# Mutating a minibinder against an Antrihabitans stalactiti protein

The target was a DUF3558 domain-containing protein from Antrihabitans stalactiti.

Target sequence: MRSGGLVRILRVAFPRSRRASLLLLAIGIAGCGGNGDSSVAVSAAPAAATHLTLGPCNSAADSEVVTATGVSTLTRVVTSPIGCQWEAGPASNLTVVRTWWYRGTSIEVERSHDLAARQQVADVKVGSLNGFSARVGADRCEVYLADVPDVVSWSVEFAGPPHADACDAATGLAQLSVDRGAQ

Starting binder: MKVEELKKLSKNYRVVDVVRHYTKNGKKKYLLKLSRNNEVFYYDLDTGKLYDSEEFEKFLEESSE

Backbone model:
Amino acid sequence: MRSGGLVRILRVAFPRSRRASLLLLAIGIAGCGGNGDSSVAVSAAPAAATHLTLGPCNSAADSEVVTATGVSTLTRVVTSPIGCQWEAGPASNLTVVRTWWYRGTSIEVERSHDLAARQQVADVKVGSLNGFSARVGADRCEVYLADVPDVVSWSVEFAGPPHADACDAATGLAQLSVDRGAQ
Amino acid sequence: MKVEELKKLSKNYRVVDVVRHYTKNGKKKYLLKLSRNNEVFYYDLDTGKLYDSEEFEKFLEESSE
């Protein structure tokens, strides 16, 4: 029957953008400056561009997620080999913390989606990894880091008045992932 | 085994959301909403089953009633 009527199942969705943005790979793939004959990329290839080795939840413990956000009631509700999610509060108004490991994508693709959503986007650097943050006020922030050829993300969305800045929390958690994954 | 399956899927699918579903017993179930080539799929973390959009709508009808 009219199955499409189950609208309550799909809500907060990452905007389903067309992937016509595939052209973004042209920048992220080989586009280290000096792709010409400059040898800069060769000799200076930062050892810190080494792929991270991350454990569960991108190497953050539940207590560290609580500490970074100041939300002691966060409970881990999703555990998986590619990321985790924590939630606090009633189903109608949740504080949500997420971390994901995205394979085969680029920072440029992710940045273009957040710019189209009118989020405040800024460049960030965490350890040796470059990326960006996408913010809405003090209560929502996503941090994406280039762990080439992958992307690692942390995001924080507070349901009510935040106990900490959302970007500070997300960046702090990303720092834990980088520090532990670079060992 | 479900761990290995999800790792294989992650090479071609990316997580775009987490879906909360309440069964008719009132139990809360989480699924991963995945994207591949602009198509949407749902992965049941408990069973390891991957649904396309039509299969997921059918799953919701059957498990909600």
């Amino acid at each position: 029957m009219r199955s499409g009527g189950l609208v309550r199942i799909l809500r907060v969705a990452f905007p389903r953008s067309r992937r016509a943005s595939l052209l973004l790979l042209a920048i992220g793939i080989a586009g280290c400056g000096g792709n010409g004959d400059s040898s800069v990329a060769v000799s200076a290839a930062p050892a810190a561009a080494t792929h991270l080795t991350l454990g569960p939840c991108n190497s953050a413990a539940d207590s560290e997620v609580v500490t970074a956000t100041g939300v002691s009631t966060l409970t881990r509700v999703v555990t998986s080999p590619i990321g985790c999610q924590w939630e606090a509060g009633p189903a109608s108004n949740l504080t949500v913390v997420r971390t994901w490991w995205y394979r085969g994508t680029s920072i440029e693709v992710e940045r273009s989606h957040d710019l189209a959503a009118r989020q405040q986007v800024a460049d960030v650097k965490v350890g040796s990894l470059n990326g960006f943050s996408a913010r809405v006020g003090a209560d929502r922030c996503e941090v994406y880091l280039a762990d080439v050829p992958d992307v690692v993300s942390w995001s924080v969305e507070f349901a009510g008045p935040p106990h900490a800045d959302a970007c500070d929390a997300a960046t702090g958690l990303a720092q834990l992932s980088v520090d532990r994954g670079a060992q | 085994m479900k761990v290995e399956e999800l790792k294989k899927l992650s090479k071609n699918y990316r997580v775009v959301d987490v879906v909360r579903h309440y069964t008719k017993n009132g139990k809360k179930k989480y699924l991963l909403k995945l994207s591949r080539n602009n198509e949407v799929f749902y992965y049941d973390l408990d069973t390891g089953k991957l649904y396309d959009s039509e299969e997921f709508e059918k799953f919701l009808e059957e498990s909600s009633e």

Every structure here, and every verdict on whether a mutation strengthened, weakened or preserved binding, came from computation rather than measurement.

## Round 1: L32I

The binder mutation L32I improved the modelled interface greatly and was carried forward. On the binder's second strand, leucine and isoleucine both rested against target W100. The binder shifted, and its V15 lost a backbone hydrogen bond to target Y102. Beta-branched isoleucine may have suited the strand better, but the contacts did not explain so large a gain.

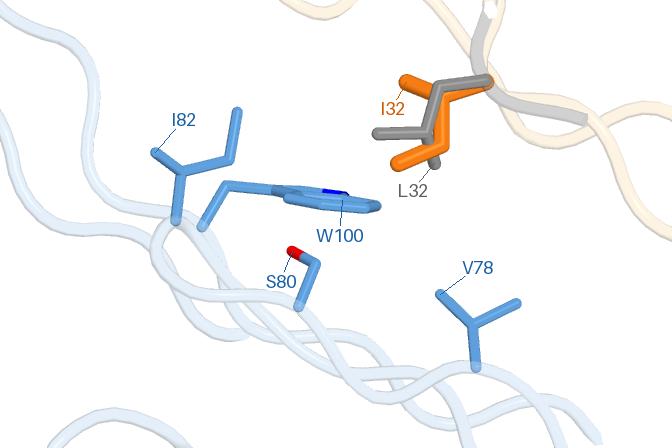
L32I, with the old side chain gray, the new one orange, and target V78, S80, I82 and W100 blue. In every panel, a dashed line is a polar contact in that particular model; some don't hold up in repeat predictions, and the text doesn't count them.

## Round 2: N37D

With N37D, computed binding stayed about level, and the mutation was set aside. Although the binder moved somewhat, neither asparagine nor aspartate in this loop made lasting contact with the target.

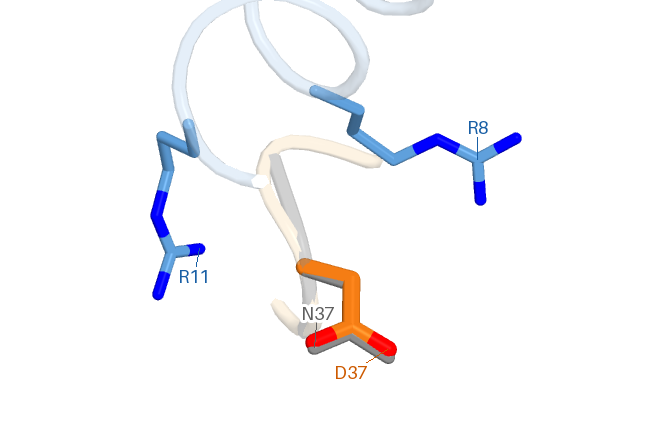
N37D with target R8 and R11, the old binder superimposed on the new pose.

## Round 3: V3D, K7L and D17N

Together, V3D, K7L and D17N were expected to help, and all three entered the best design so far. In the binder's first helix, D3 lay against target P81, as valine had. Binder L7 kept lysine's contact with P81 and its backbone hydrogen bond to target R103, but lost target W101. On the first strand, D17N gave up a salt bridge to target R98, and the binder shifted. Less positive charge near R103 may have helped, though no mutation was tested alone.

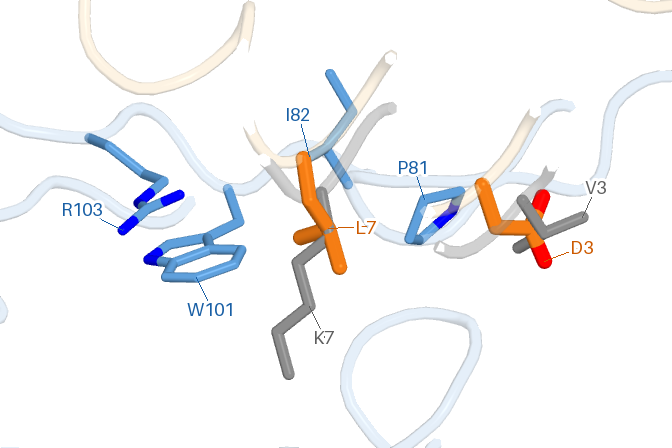
K7L and V3D with target P81, I82, W101 and R103.

## Round 4: R20K, Y30F and E57D

Next came R20K, Y30F and E57D; computed binding went down, and they were dropped. Lysine at binder position 20 kept the salt bridge to target E87 but lost arginine's packing against E87 and L94. Phenylalanine at 30 still met target V77 and V78 but, lacking the hydroxyl, lost its hydrogen bond and packing with E87. Binder position 57 had no stable partner either way. Loosening two holds on E87 at once was a possible cause.

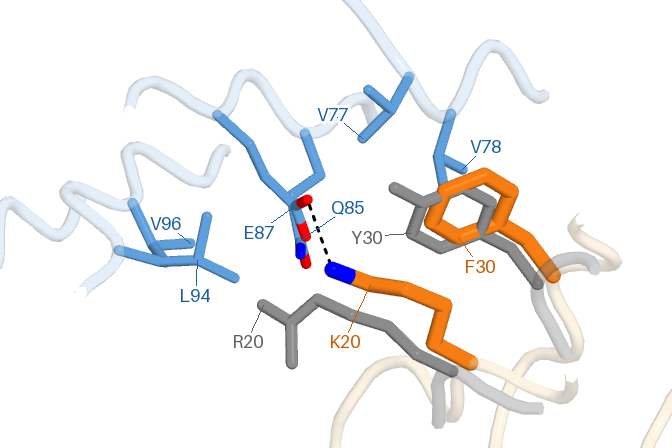
Y30F and R20K with target residues including V77, V78, E87 and L94.

## Round 5: E57L

E57L left the modelled interface about as good as that of the best design so far, and was not kept. Whether charged or hydrophobic, this residue in the binder's second helix formed no persistent target contact.

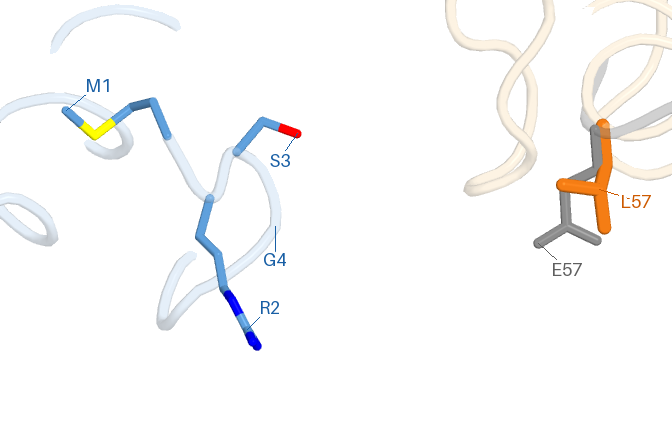
E57L with target M1, R2, S3 and G4.

## Round 6: K11D, V15F and E57Y

The combination of K11D, V15F and E57Y was expected neither to help nor to hurt, and was left behind. K11D replaced a like-charge encounter with target R103 by a salt bridge. V15F kept target W100 while trading I82 for R98 and Y102, and binder position 57 remained unengaged.

As the binder resettled, its L7 gained target W101 and R103, and its N17 hydrogen-bonded to target R98. However, binder L6, R14 and V18 lost target P81, Y102 and V78, respectively. The gains and losses may have cancelled.

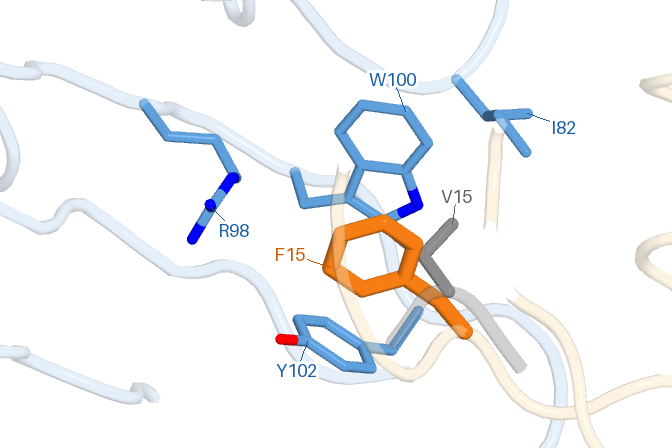
V15F with target I82, R98, W100 and Y102.

## Round 7: S10M, V15W and R20I

S10M, V15W and R20I made the design far less likely to bind, by the model, and were discarded. Previously, binder S10 had touched target I82 and hydrogen-bonded to R103, binder V15 had met I82 and W100, and binder R20 had paired with E87. The variant could not be placed reliably, so its contacts were unknown. Crowding at positions 10 and 15 was one possibility.

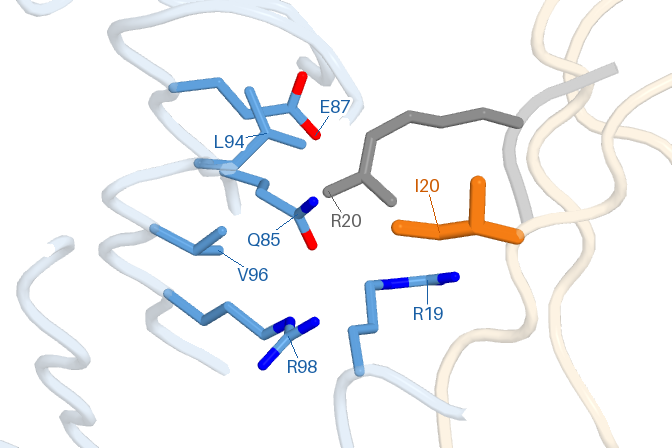
R20I with target residues including Q85, E87, L94 and R98.

## Round 8: D3Y, L7R and Y30L

After D3Y, L7R and Y30L, computed binding fell sharply, and none was retained. Binder D3 and L7 had leaned on target P81, while binder Y30 had engaged V77, V78 and E87. No trustworthy arrangement emerged for the variant. Arginine might have been repelled by target R103, and leucine lacked tyrosine's ring and hydroxyl, but the causes could not be separated.

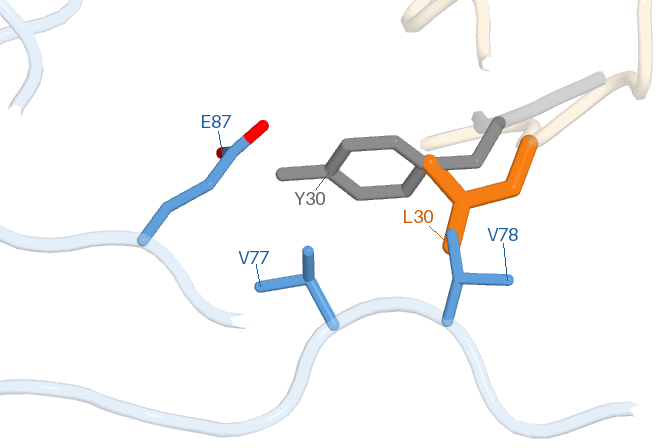
Y30L with target V77, V78 and E87, the variant overlaid on the earlier design's pose.

## Round 9: S53A

S53A made little difference to computed binding, so the best design so far stood. Neither serine nor alanine in the second helix held on to the target. Elsewhere, binder R20 lost its packing against target E87 at no evident cost.

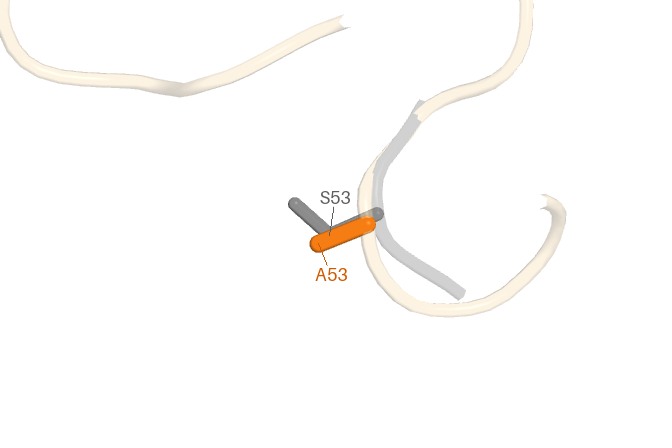
S53A, with no target residue near enough to draw.

## Round 10: D3Q, S10L and E57R

With D3Q, S10L and E57R, the modelled interface deteriorated, and the set was rejected. The binder docked differently. Its Q3 left target P81 for V78 and T79, hydrogen-bonding to the T79 backbone. Its L10 only grazed P81, losing serine's contact with target I82 and hydrogen bond to R103, while position 57 still had no regular partner. As in round 7, position 10 may have needed a small polar residue, though neither round isolated it.

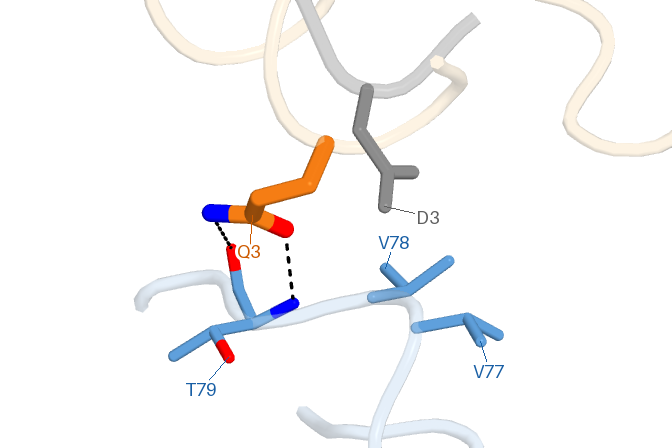
D3Q with target V77, V78 and T79, the old binder superimposed on the new pose.

## Round 11: R20M

R20M left the design about as likely to bind, by the model, and was not adopted. Arginine had formed a salt bridge with target E87 and lain against L94; methionine, in a shifted pose, merely brushed target A91. That salt bridge therefore seemed dispensable, at least with binder Y30 present.

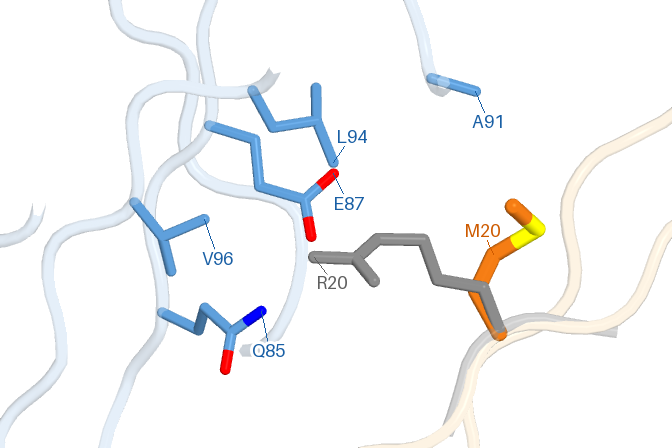
R20M with target residues including E87, A91 and L94.

## Round 12: L45F

On its own, L45F was expected to hurt, so leucine stayed. Both side chains reached from a binder loop to target V78. The larger, flat ring gained no partner and perhaps fitted less well, but the contacts did not account for the decline.

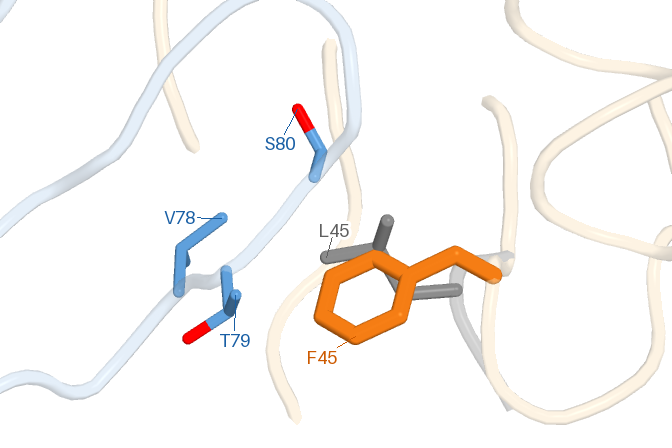
L45F with target V78, T79 and S80.

## Round 13: D3E, V15S and I32F

When D3E, V15S and I32F were combined, the modelled interface deteriorated badly, and they were abandoned. Binder position 3 stayed on target P81. V15S exchanged target I82 and W100 for Y102, while I32F spread beyond W100 to target V78, S80 and I82.

The binder shifted: its V16 and Y22 met target I82 and A91, respectively, and its K28 formed a salt bridge with E87. Meanwhile, its R14 lost Y102, and its V18 and L45 lost V78. A polar residue and a bulky ring may together have disrupted the hydrophobic fit.

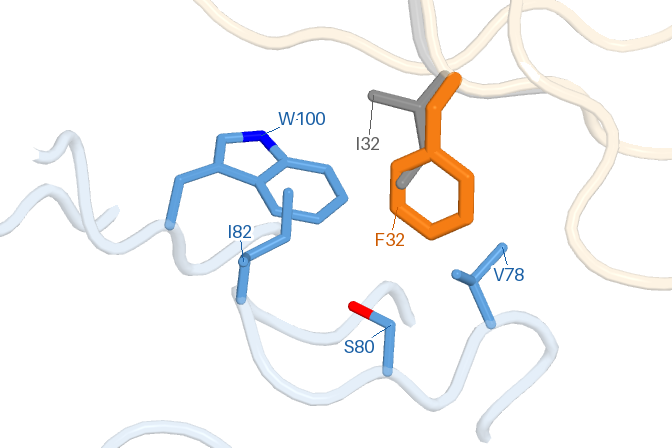
I32F with target V78, S80, I82 and W100, the old binder overlaid on the new pose.

## Round 14: V15P, V18I and Y42F

With V15P, V18I and Y42F, computed binding went up, making this the best design so far. In an adjusted pose, binder P15 retained target I82 and W100 and added Y102. Binder I18 retained target V78, Q85 and W100 and added R98. Position 42, on the binder's third strand, had no lasting contact before or after. Fuller nonpolar packing around W100 plausibly helped, although the credit belonged to the set.

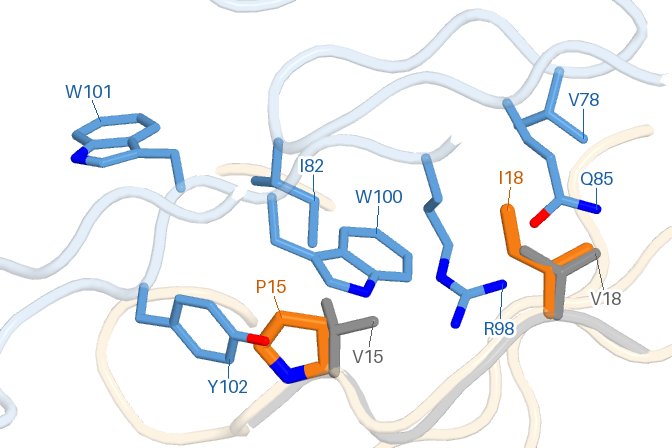
V18I and V15P with target residues including V78, I82, R98, W100 and Y102.

## Round 15: Y30F, S35E and S53A

Y30F, S35E and S53A left computed binding essentially unchanged and were not carried forward. The binder shifted, its E35 newly skimmed target H113, and its position 53 remained uninvolved. Y30F again kept target V77 and V78 while losing E87, suggesting that the hydroxyl was not essential in this setting.

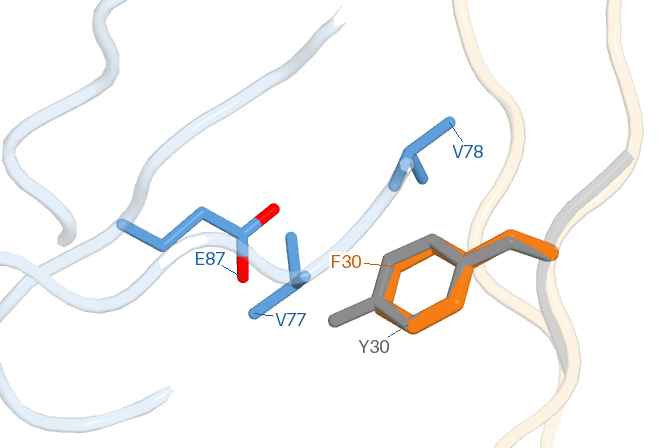
Y30F with target V77, V78 and E87, the old binder superimposed on the new pose.

## Round 16: N37D, N38G and E57D

Under N37D, N38G and E57D, the modelled interface neither improved nor deteriorated appreciably, and the best design so far was retained. The binder moved somewhat, but these loop and helix positions had no consistent target contact in either form.

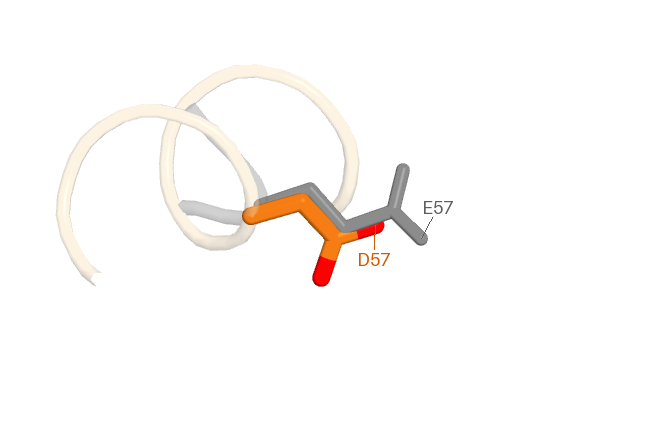
E57D, with no target residue close enough to show.

## The final design and what this target wanted

The best design overall came from round 14 and carried V3D, K7L, V15P, D17N, V18I, L32I and Y42F. Its interface was confidently predicted, and its computed binding was far above that of the start.

Final binder: MKDEELLKLSKNYRPVNIVRHYTKNGKKKYLIKLSRNNEVFFYDLDTGKLYDSEEFEKFLEESSE

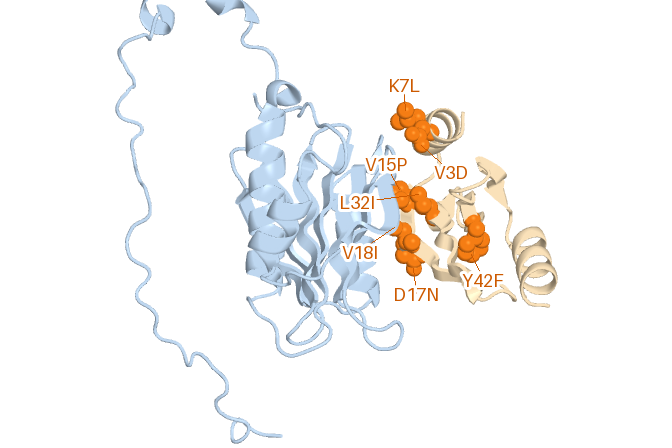
The final complex, with the target pale blue, the binder pale orange, and side chains that differ from the start as orange spheres.

The predictions favored compact nonpolar side chains around target W100 and nearby V78, I82 and Y102: proline at binder position 15, isoleucine at 18 and 32, and leucine at 45. Only L32I was shown to help by itself.

In the binder's first helix, they favored D3, L6 and L7 against target P81, with small, polar S10 meeting target I82 and R103. Binder R14, never varied, formed a salt bridge with target E110 and a hydrogen bond with H113. An aromatic ring at binder position 30 covered target V77 and V78. Binder R20 and Y30 both engaged target E87, and either polar link appeared expendable while the other residue remained.

The predictions disfavored phenylalanine at binder position 45, along with combinations that enlarged 10, put tryptophan at 15, paired serine at 15 with phenylalanine at 32, changed 20 and 30 together, or joined Y30L to D3Y and L7R. Mutations at binder positions without lasting contacts, such as 37, 53 and 57, offered no predicted gain on their own.